Mutating a nanobody against a Burkholderiaceae head-tail connector protein

The target is a head-tail connector protein from Burkholderiaceae: MGRRWMTMPDLVSLVEAKFHLRIDDTFSDSDLAEKITQASDIVVDYVGTAASDGSTPASWDQTTVPPRAKTAVLLVLATLFASREGFDDPLSPGARSVLDRLRPVVFA

The starting nanobody, numbered sequentially like the target, is: QVQLQESGGGLVQAGGSLRLSCAVSGITISILNLYWYRQAPGKQRELVAIIMRNGPTDYADSAKGRFTISRDNTKNTVYLQMDNLKPEDTAVYYCNAENLDDSYWGQGTQVTVSS

Predicted structure:
């Protein structure tokens, strides 16, 4: 939260994040809030400037985020939370697979 | 066409109860995750309650112990039972239904809790 880059809206509420991670206390709330922002940024960056559904990822919030993007945020968050001292790529193959439906078609 | 229509809002005194309904047409709710949100004047829309397609429920801290989300798949309807209402519960309440590809919203129902 103290970083200098432009702050993106969080795409998942703390309530939903704690539900996904099965956390029932408040001890991790500050860490989770930071990781929700990080996970949201990672997902928005991966999808790019325009999603295949016509929406603008940079403008998403908790109510406008496509369900696939929300699922990916939760997957990334789980990786970030589990790998506090690790170096696993938080954008797993599973998260990429979910998000690829939202990326514009690219002919290789 | 998928449509969500909330009803059951109104004016109630503090300590009272209301039951909100969200009638869904065009899609069966048994395959959807279901949510209630609310938006008070001048505030952002906030999540109040979740019921997942496989049954688990959860609530925002402000709603725990007072609100209950439920569904009736035979009536294709989602409910929010709100008990022990407080003036700070005053808001427009929205139902939301999602699967992996789509998100559907109702137009909202006003709940006003007087002191």
């Amino acid at each position: 939260m103290g970083r200098r880059w432009m702050t993106m809206p969080d795409l998942v509420s703390l309530v939903e994040a704690k539900f996904h991670l099965r956390i029932d206390d408040t001890f991790s709330d500050s860490d989770l809030a930071e990781k929700i922002t990080q996970a949201s940024d990672i997902v928005v960056d991966y999808v790019g400037t325009a999603a295949s559904d016509g929406s603008t990822p940079a403008s998403w919030d908790q109510t406008t985020v496509p369900p696939r993007a929300k699922t990916a945020v939760l997957l990334v968050l789980a990786t970030l939370f589990a790998s506090r001292e690790g170096f696993d790529d938080p954008l797993s193959p599973g998260a990429r697979s979910v998000l690829d439906r939202l990326r514009p078609v690219v002919f290789a | 066409q998928v449509q969500l229509q909330e009803s059951g809002g109104g004016l109630v005194q503090a300590g009272g109860s209301l039951r909100l309904s969200c009638a869904v047409s065009g899609i069966t709710i048994s395959i959807l995750n279901l949510y209630w949100y609310r938006q008070a004047p001048g505030k952002q829309r906030e999540l109040v309650a979740i019921i997942m397609r496989n049954g688990p429920t959860d609530y925002a801290d402000s709603a725990k112990g007072r609100f209950t989300i439920s569904r009736d798949n035979t009536k294709n309807t989602v409910y929010l039972q709100m008990d022990n209402l407080k003036p700070e519960d005053t808001a427009v309440y929205y139902c939301n239904a999602e699967n992996l590809d789509d998100s559907y919203w109702g137009q909202g129902t006003q709940v006003t809790v007087s002191s």

All the structures here are computed, and every verdict on binding comes from those models rather than from measurement.

If I50E+Y59F is engineered into the starting nanobody, the target is predicted to find it a far looser partner. Binder I50 in CDR2 rests against target E16, while Y59 only grazes target V15. The mutant cannot be placed reliably on the target. Putting one glutamate beside another plausibly causes repulsion, though the two mutations are not separated here. The starting sequence remains the working design.

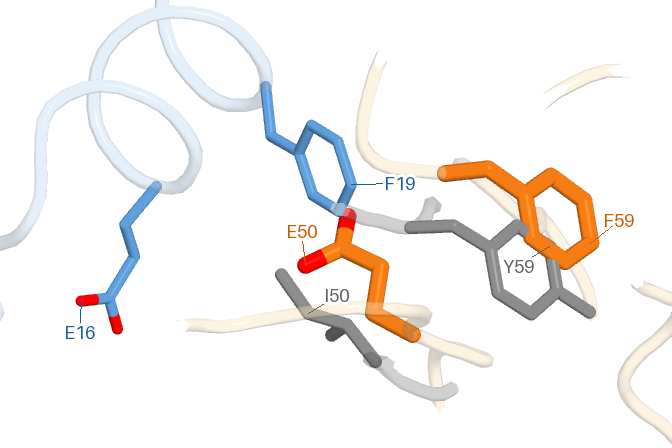
I50E+Y59F near target E16 and F19, with old side chains in gray, new ones in orange and target residues in blue. Each close-up shows one of several predicted models, with close polar atoms joined by dashes; a bond that most other predictions lack is treated as absent in the text.

Applied to the working design, L100Y+S103V strongly disfavors predicted binding. In CDR3, L100 lies against target R68 and shares a backbone-to-backbone hydrogen bond with it, and S103 touches target P67. No dependable pose emerges after the swap. A larger ring or a branched valine might crowd this patch, but there are no new contacts to check that against.

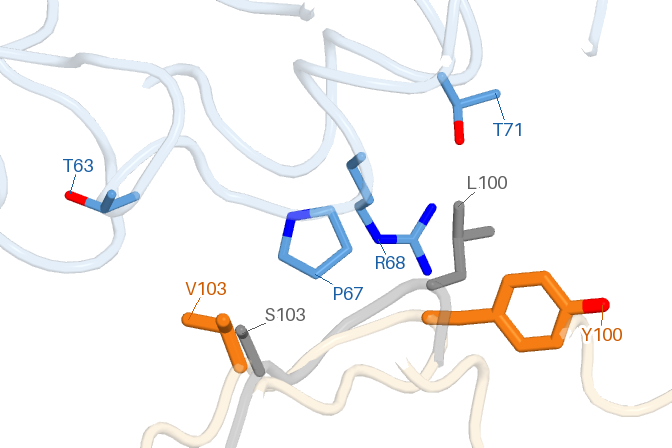
L100Y+S103V with target T63, P67, R68 and T71.

Swapped into the working design, I31G+M52R boosts modelled binding. Position 31 in CDR1 makes no consistent contact as either residue. In CDR2, M52 sits against target F19, and arginine keeps that contact while adding a salt bridge to target E16. Binder L100 also picks up target T71. Arginine's long stem and positive tip seem suited to a ring beside an acid, although the glycine may contribute too. Both mutations carry forward.

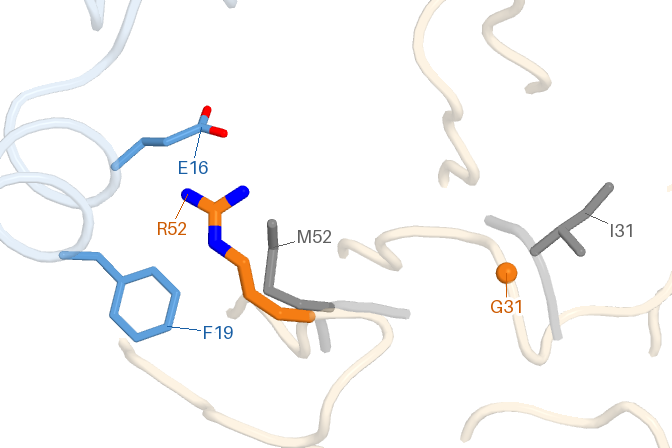
M52R+I31G with target E16 and F19.

With N33D+T57F engineered in, the target is expected to find the nanobody a tighter partner. Position 33 in CDR1 has no stable contact before or after, and position 57 in CDR2 only brushes target F19 as either threonine or phenylalanine. The contacts do not explain the gain, and both mutations join the working design.

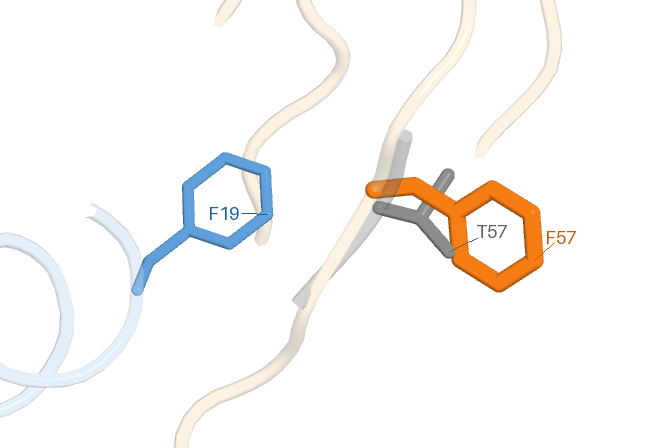
T57F beside target F19.

Applied to the working design, S103Y disfavors binding in the prediction. Serine touches target P67, whereas tyrosine covers target P66 and P67 and hydrogen-bonds to the backbone of target T64. Extra contacts do not make a better design here. Perhaps accommodating the ring costs more than they return, so S103 stays.

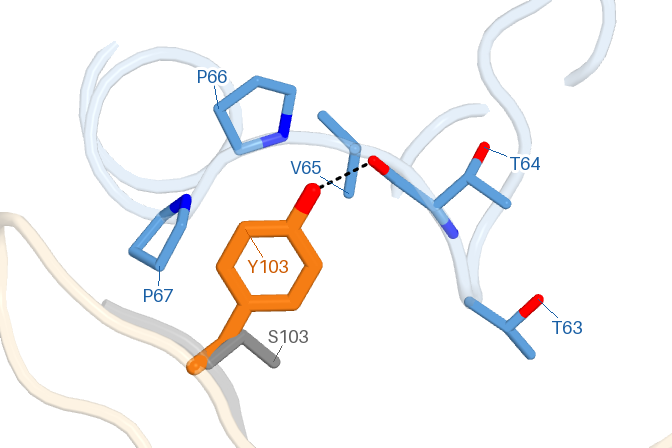
S103Y with target T63, T64, V65, P66 and P67.

Swapping in D58F+D101Y severely impairs computed binding. D58 in CDR2 sits against target F19, and D101 in CDR3 forms a salt bridge with target R68. The mutant yields no trustworthy pose. It gives up a charge pair and adds bulk on two parts of the interface, and either could be responsible.

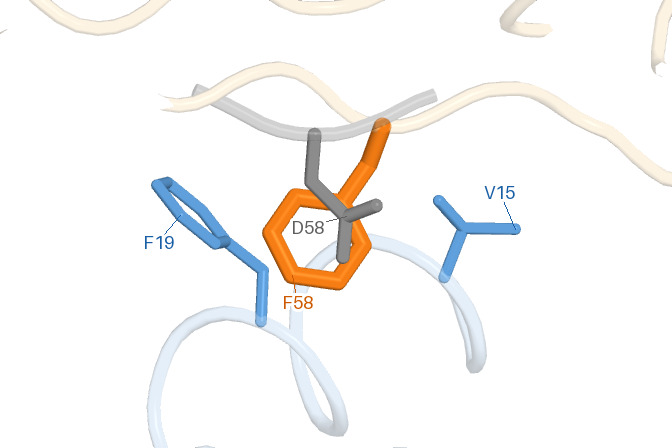
D58F with target V15 and F19.

If R52H+D102E goes into the working design, the target is predicted to find it an essentially unchanged partner. H52 still meets target F19 but lacks the salt bridge to target E16. Position 102 in CDR3 just skims target P67 with either acid, and binder E98 loses its contact with that proline. The bridge from position 52 therefore appears dispensable, at least in this pairing. The working design keeps R52 and D102.

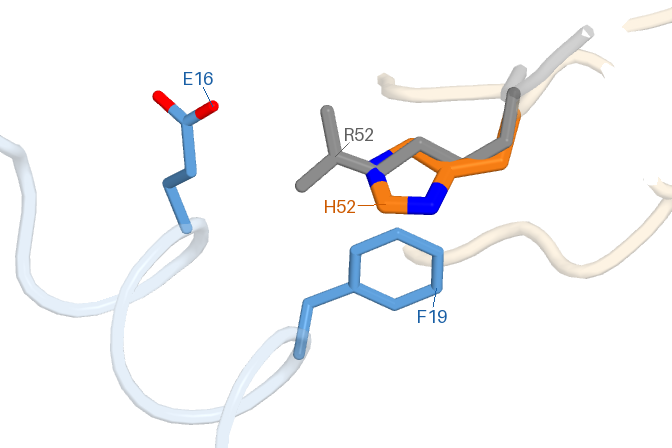
R52H with target E16 and F19.

Applied on its own, D58A favors predicted binding. Both aspartate and alanine contact target F19, so the difference probably lies in the chemistry. A carboxylate pressed against a hydrophobic ring gives up some of its water with no charge partner in return, while a methyl group pays no such price. A58 becomes part of the working design.

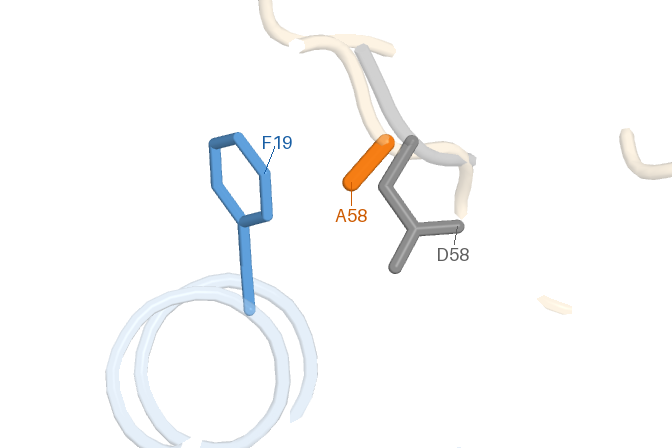
D58A beside target F19.

Swapped into the working design, P56I+E98D impairs modelled binding. Position 56 in CDR2 still contacts target F19, and position 98 in CDR3 still touches target P67 and forms a salt bridge with target K70. With the same partners throughout, the contacts leave the loss unexplained. Proline's stiffness or glutamate's longer reach might matter, and both residues stay.

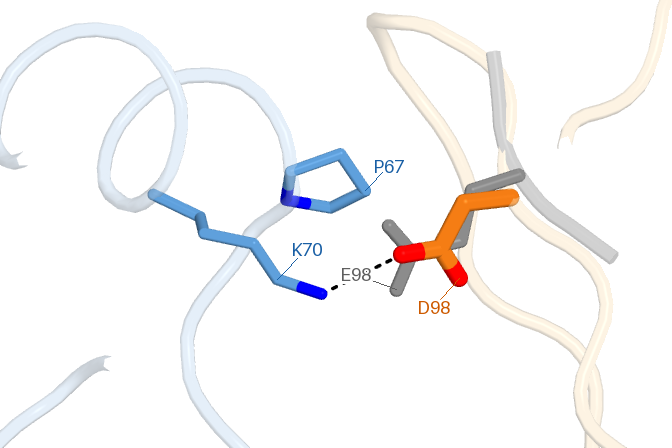
E98D with target P67 and K70.

If E98W+L100Y is engineered in, the target is expected to find a much looser partner. W98 lies against target P67 and K70 but cannot make glutamate's salt bridge. Y100 touches target R68 and V98, losing leucine's contact with target T71 and the backbone hydrogen bond to R68. The bridge from binder R52 to target E16 also disappears. Together, the two rings seem to trade specific polar pairings for less useful bulk.

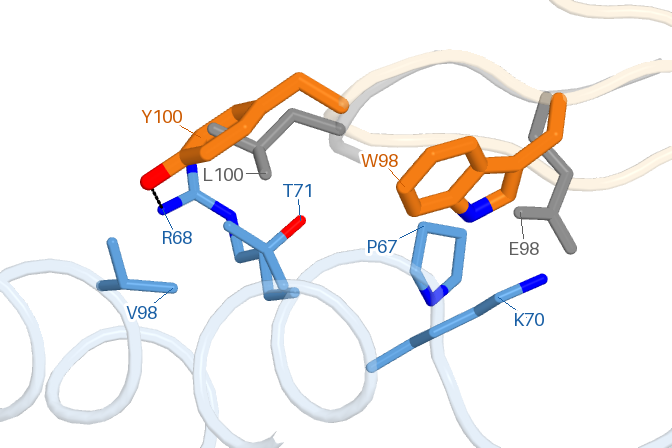
E98W+L100Y with target P67, R68, K70, T71 and V98.

Applied to the working design, D101Y disfavors computed binding. Tyrosine rests against target R68 where aspartate forms a salt bridge, and binder E98 loses contact with target P67. This mutation is now isolated, so the inference that R68 prefers an acidic partner is firmer. The drop is smaller than with D58F+D101Y, hinting that F58 adds its own penalty, though the backgrounds differ at position 58.

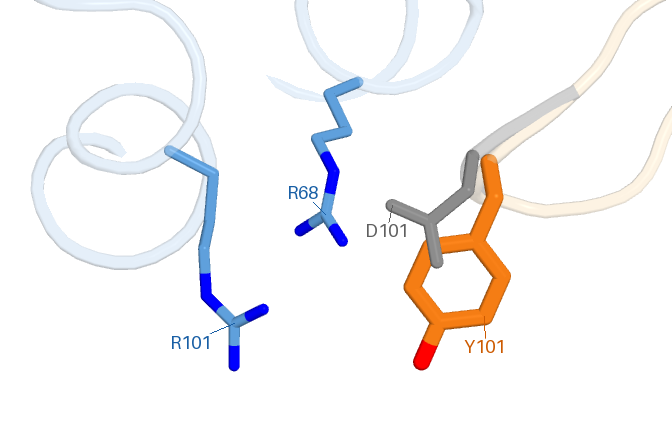
D101Y with target R68 and R101.

Swapping in L100V+S103N impairs predicted binding. The shorter V100 still touches target R68 but loses both target T71 and the backbone hydrogen bond. N103 keeps serine's contact with target P67, and framework W105 gains a hydrogen bond to the backbone of target T63. That gain apparently fails to compensate. Leucine's reach may be valuable, but the asparagine could share the blame.

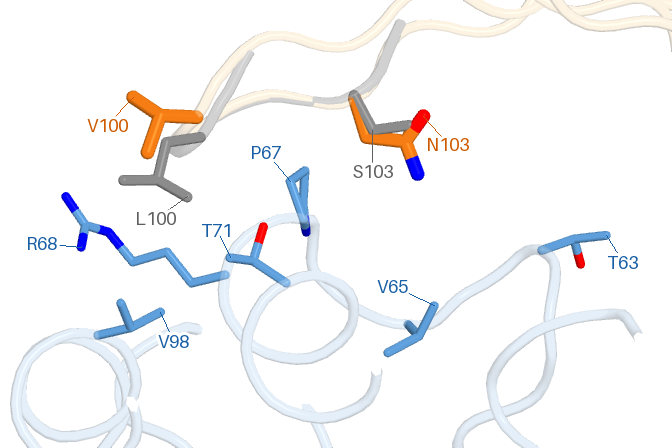
L100V+S103N with target T63, V65, P67, R68, T71 and V98.

With Y59N engineered in, the target is predicted to find the nanobody a looser partner. This CDR2 position makes only glancing contact with target V15 either way, so the interface offers no clear reason. Tyrosine may support the nanobody's own structure, and it stays in the working design.

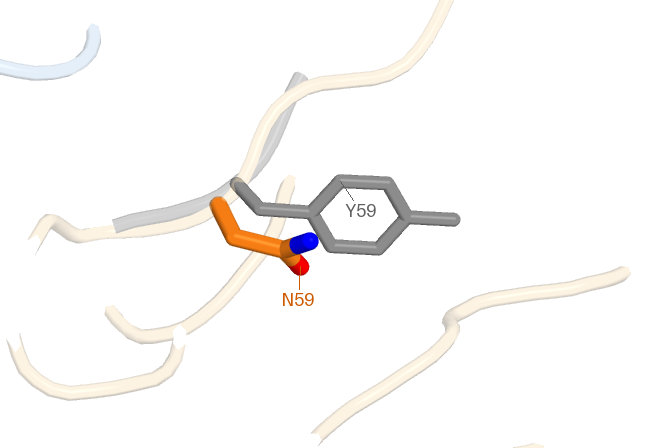
Y59N, with no target residue close enough to be drawn.

Applied to the working design, R52F+A58S heavily disfavors modelled binding. Both new residues still contact target F19, but F52 has no salt bridge to target E16. Binder I50 loses its contact with F19, and framework L47 gains one with E16. Since the histidine design tolerates losing the same bridge, that alone is an unlikely explanation. A wholly nonpolar ring near the acid, a hydroxyl beside F19 or altered packing could each contribute.

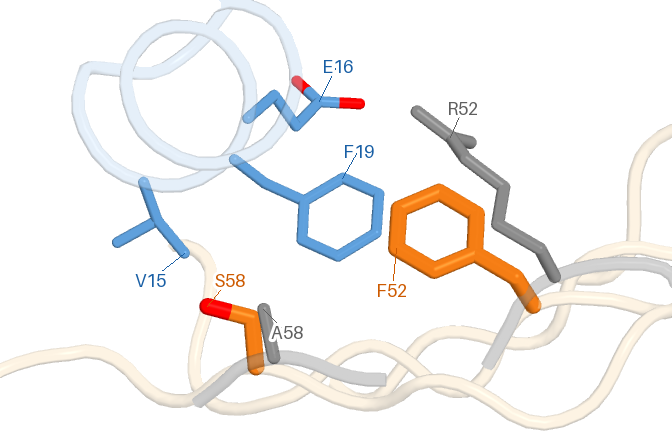
R52F+A58S with target V15, E16 and F19.

Swapped into the working design, Y35E sharply impairs predicted binding. Y35 in CDR1 lies against target E16 and hydrogen-bonds to both it and target K70. Glutamate loses these contacts and brings a negative charge close to E16, and the salt bridge from binder R52 goes as well. A neutral hydroxyl can both donate and accept hydrogen bonds, which likely makes tyrosine a good fit between opposite charges.

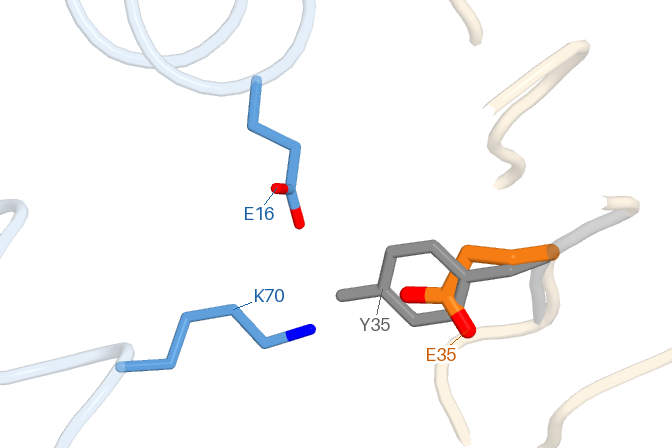
Y35E with target E16 and K70.

If R52Y+L100Y is engineered in, the target is expected to find a looser partner. Y52 keeps target F19 without bridging to target E16. Y100 retains the contact and backbone hydrogen bond with target R68 but loses target T71. Elsewhere, binder Y35 loses its hold on E16 and K70, binder L47 picks up target S13 and E16, and binder D61 comes near the like-charged target D29. These scattered changes suggest a shifted fit that cannot be assigned to either mutation alone.

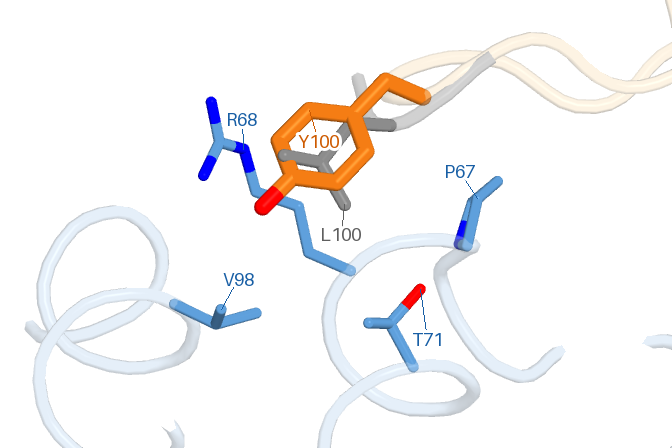
L100Y with target P67, R68, T71 and V98.

The best design overall carries I31G+N33D+M52R+T57F+D58A. It is predicted to bind far better than the start, with a moderately confident interface: QVQLQESGGGLVQAGGSLRLSCAVSGITISGLDLYWYRQAPGKQRELVAIIRRNGPFAYADSAKGRFTISRDNTKNTVYLQMDNLKPEDTAVYYCNAENLDDSYWGQGTQVTVSS

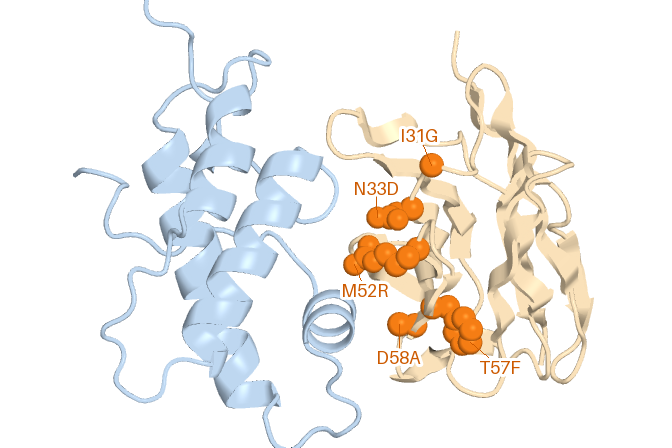
The whole final complex, with the target in pale blue, the binder in pale orange and side chains that differ from the start as orange spheres.

Around target E16 and F19, the predictions favor tyrosine at binder position 35, linking E16 to target K70, and hydrophobic I50 against both E16 and F19. Position 52 suits arginine, with histidine tolerated alongside D102E. P56 and a small, nonpolar A58 complete the contacts with F19. Of the mutations kept, only D58A shows its benefit in isolation.

On the CDR3 side, the models favor acids facing the target's bases, with E98 at K70 and D101 at R68. They also favor leucine at 100, touching target R68 and T71 while its backbone bonds to R68, and a small serine at 103 beside target P67. Framework Y37, R45 and W105 sit against target T63, and L47 against target V15, though none of these is varied. Y59 is worth keeping despite its slight contact.

The predictions argue against negative charge beside target E16 and against giving up the acids that pair with target R68 and K70. Every design placing phenylalanine, tyrosine or tryptophan at binder position 52, 58, 98, 100, 101 or 103 also fares worse, although most of those mutations come in pairs. Matching charge and size appears to count for more on this target than adding bulk.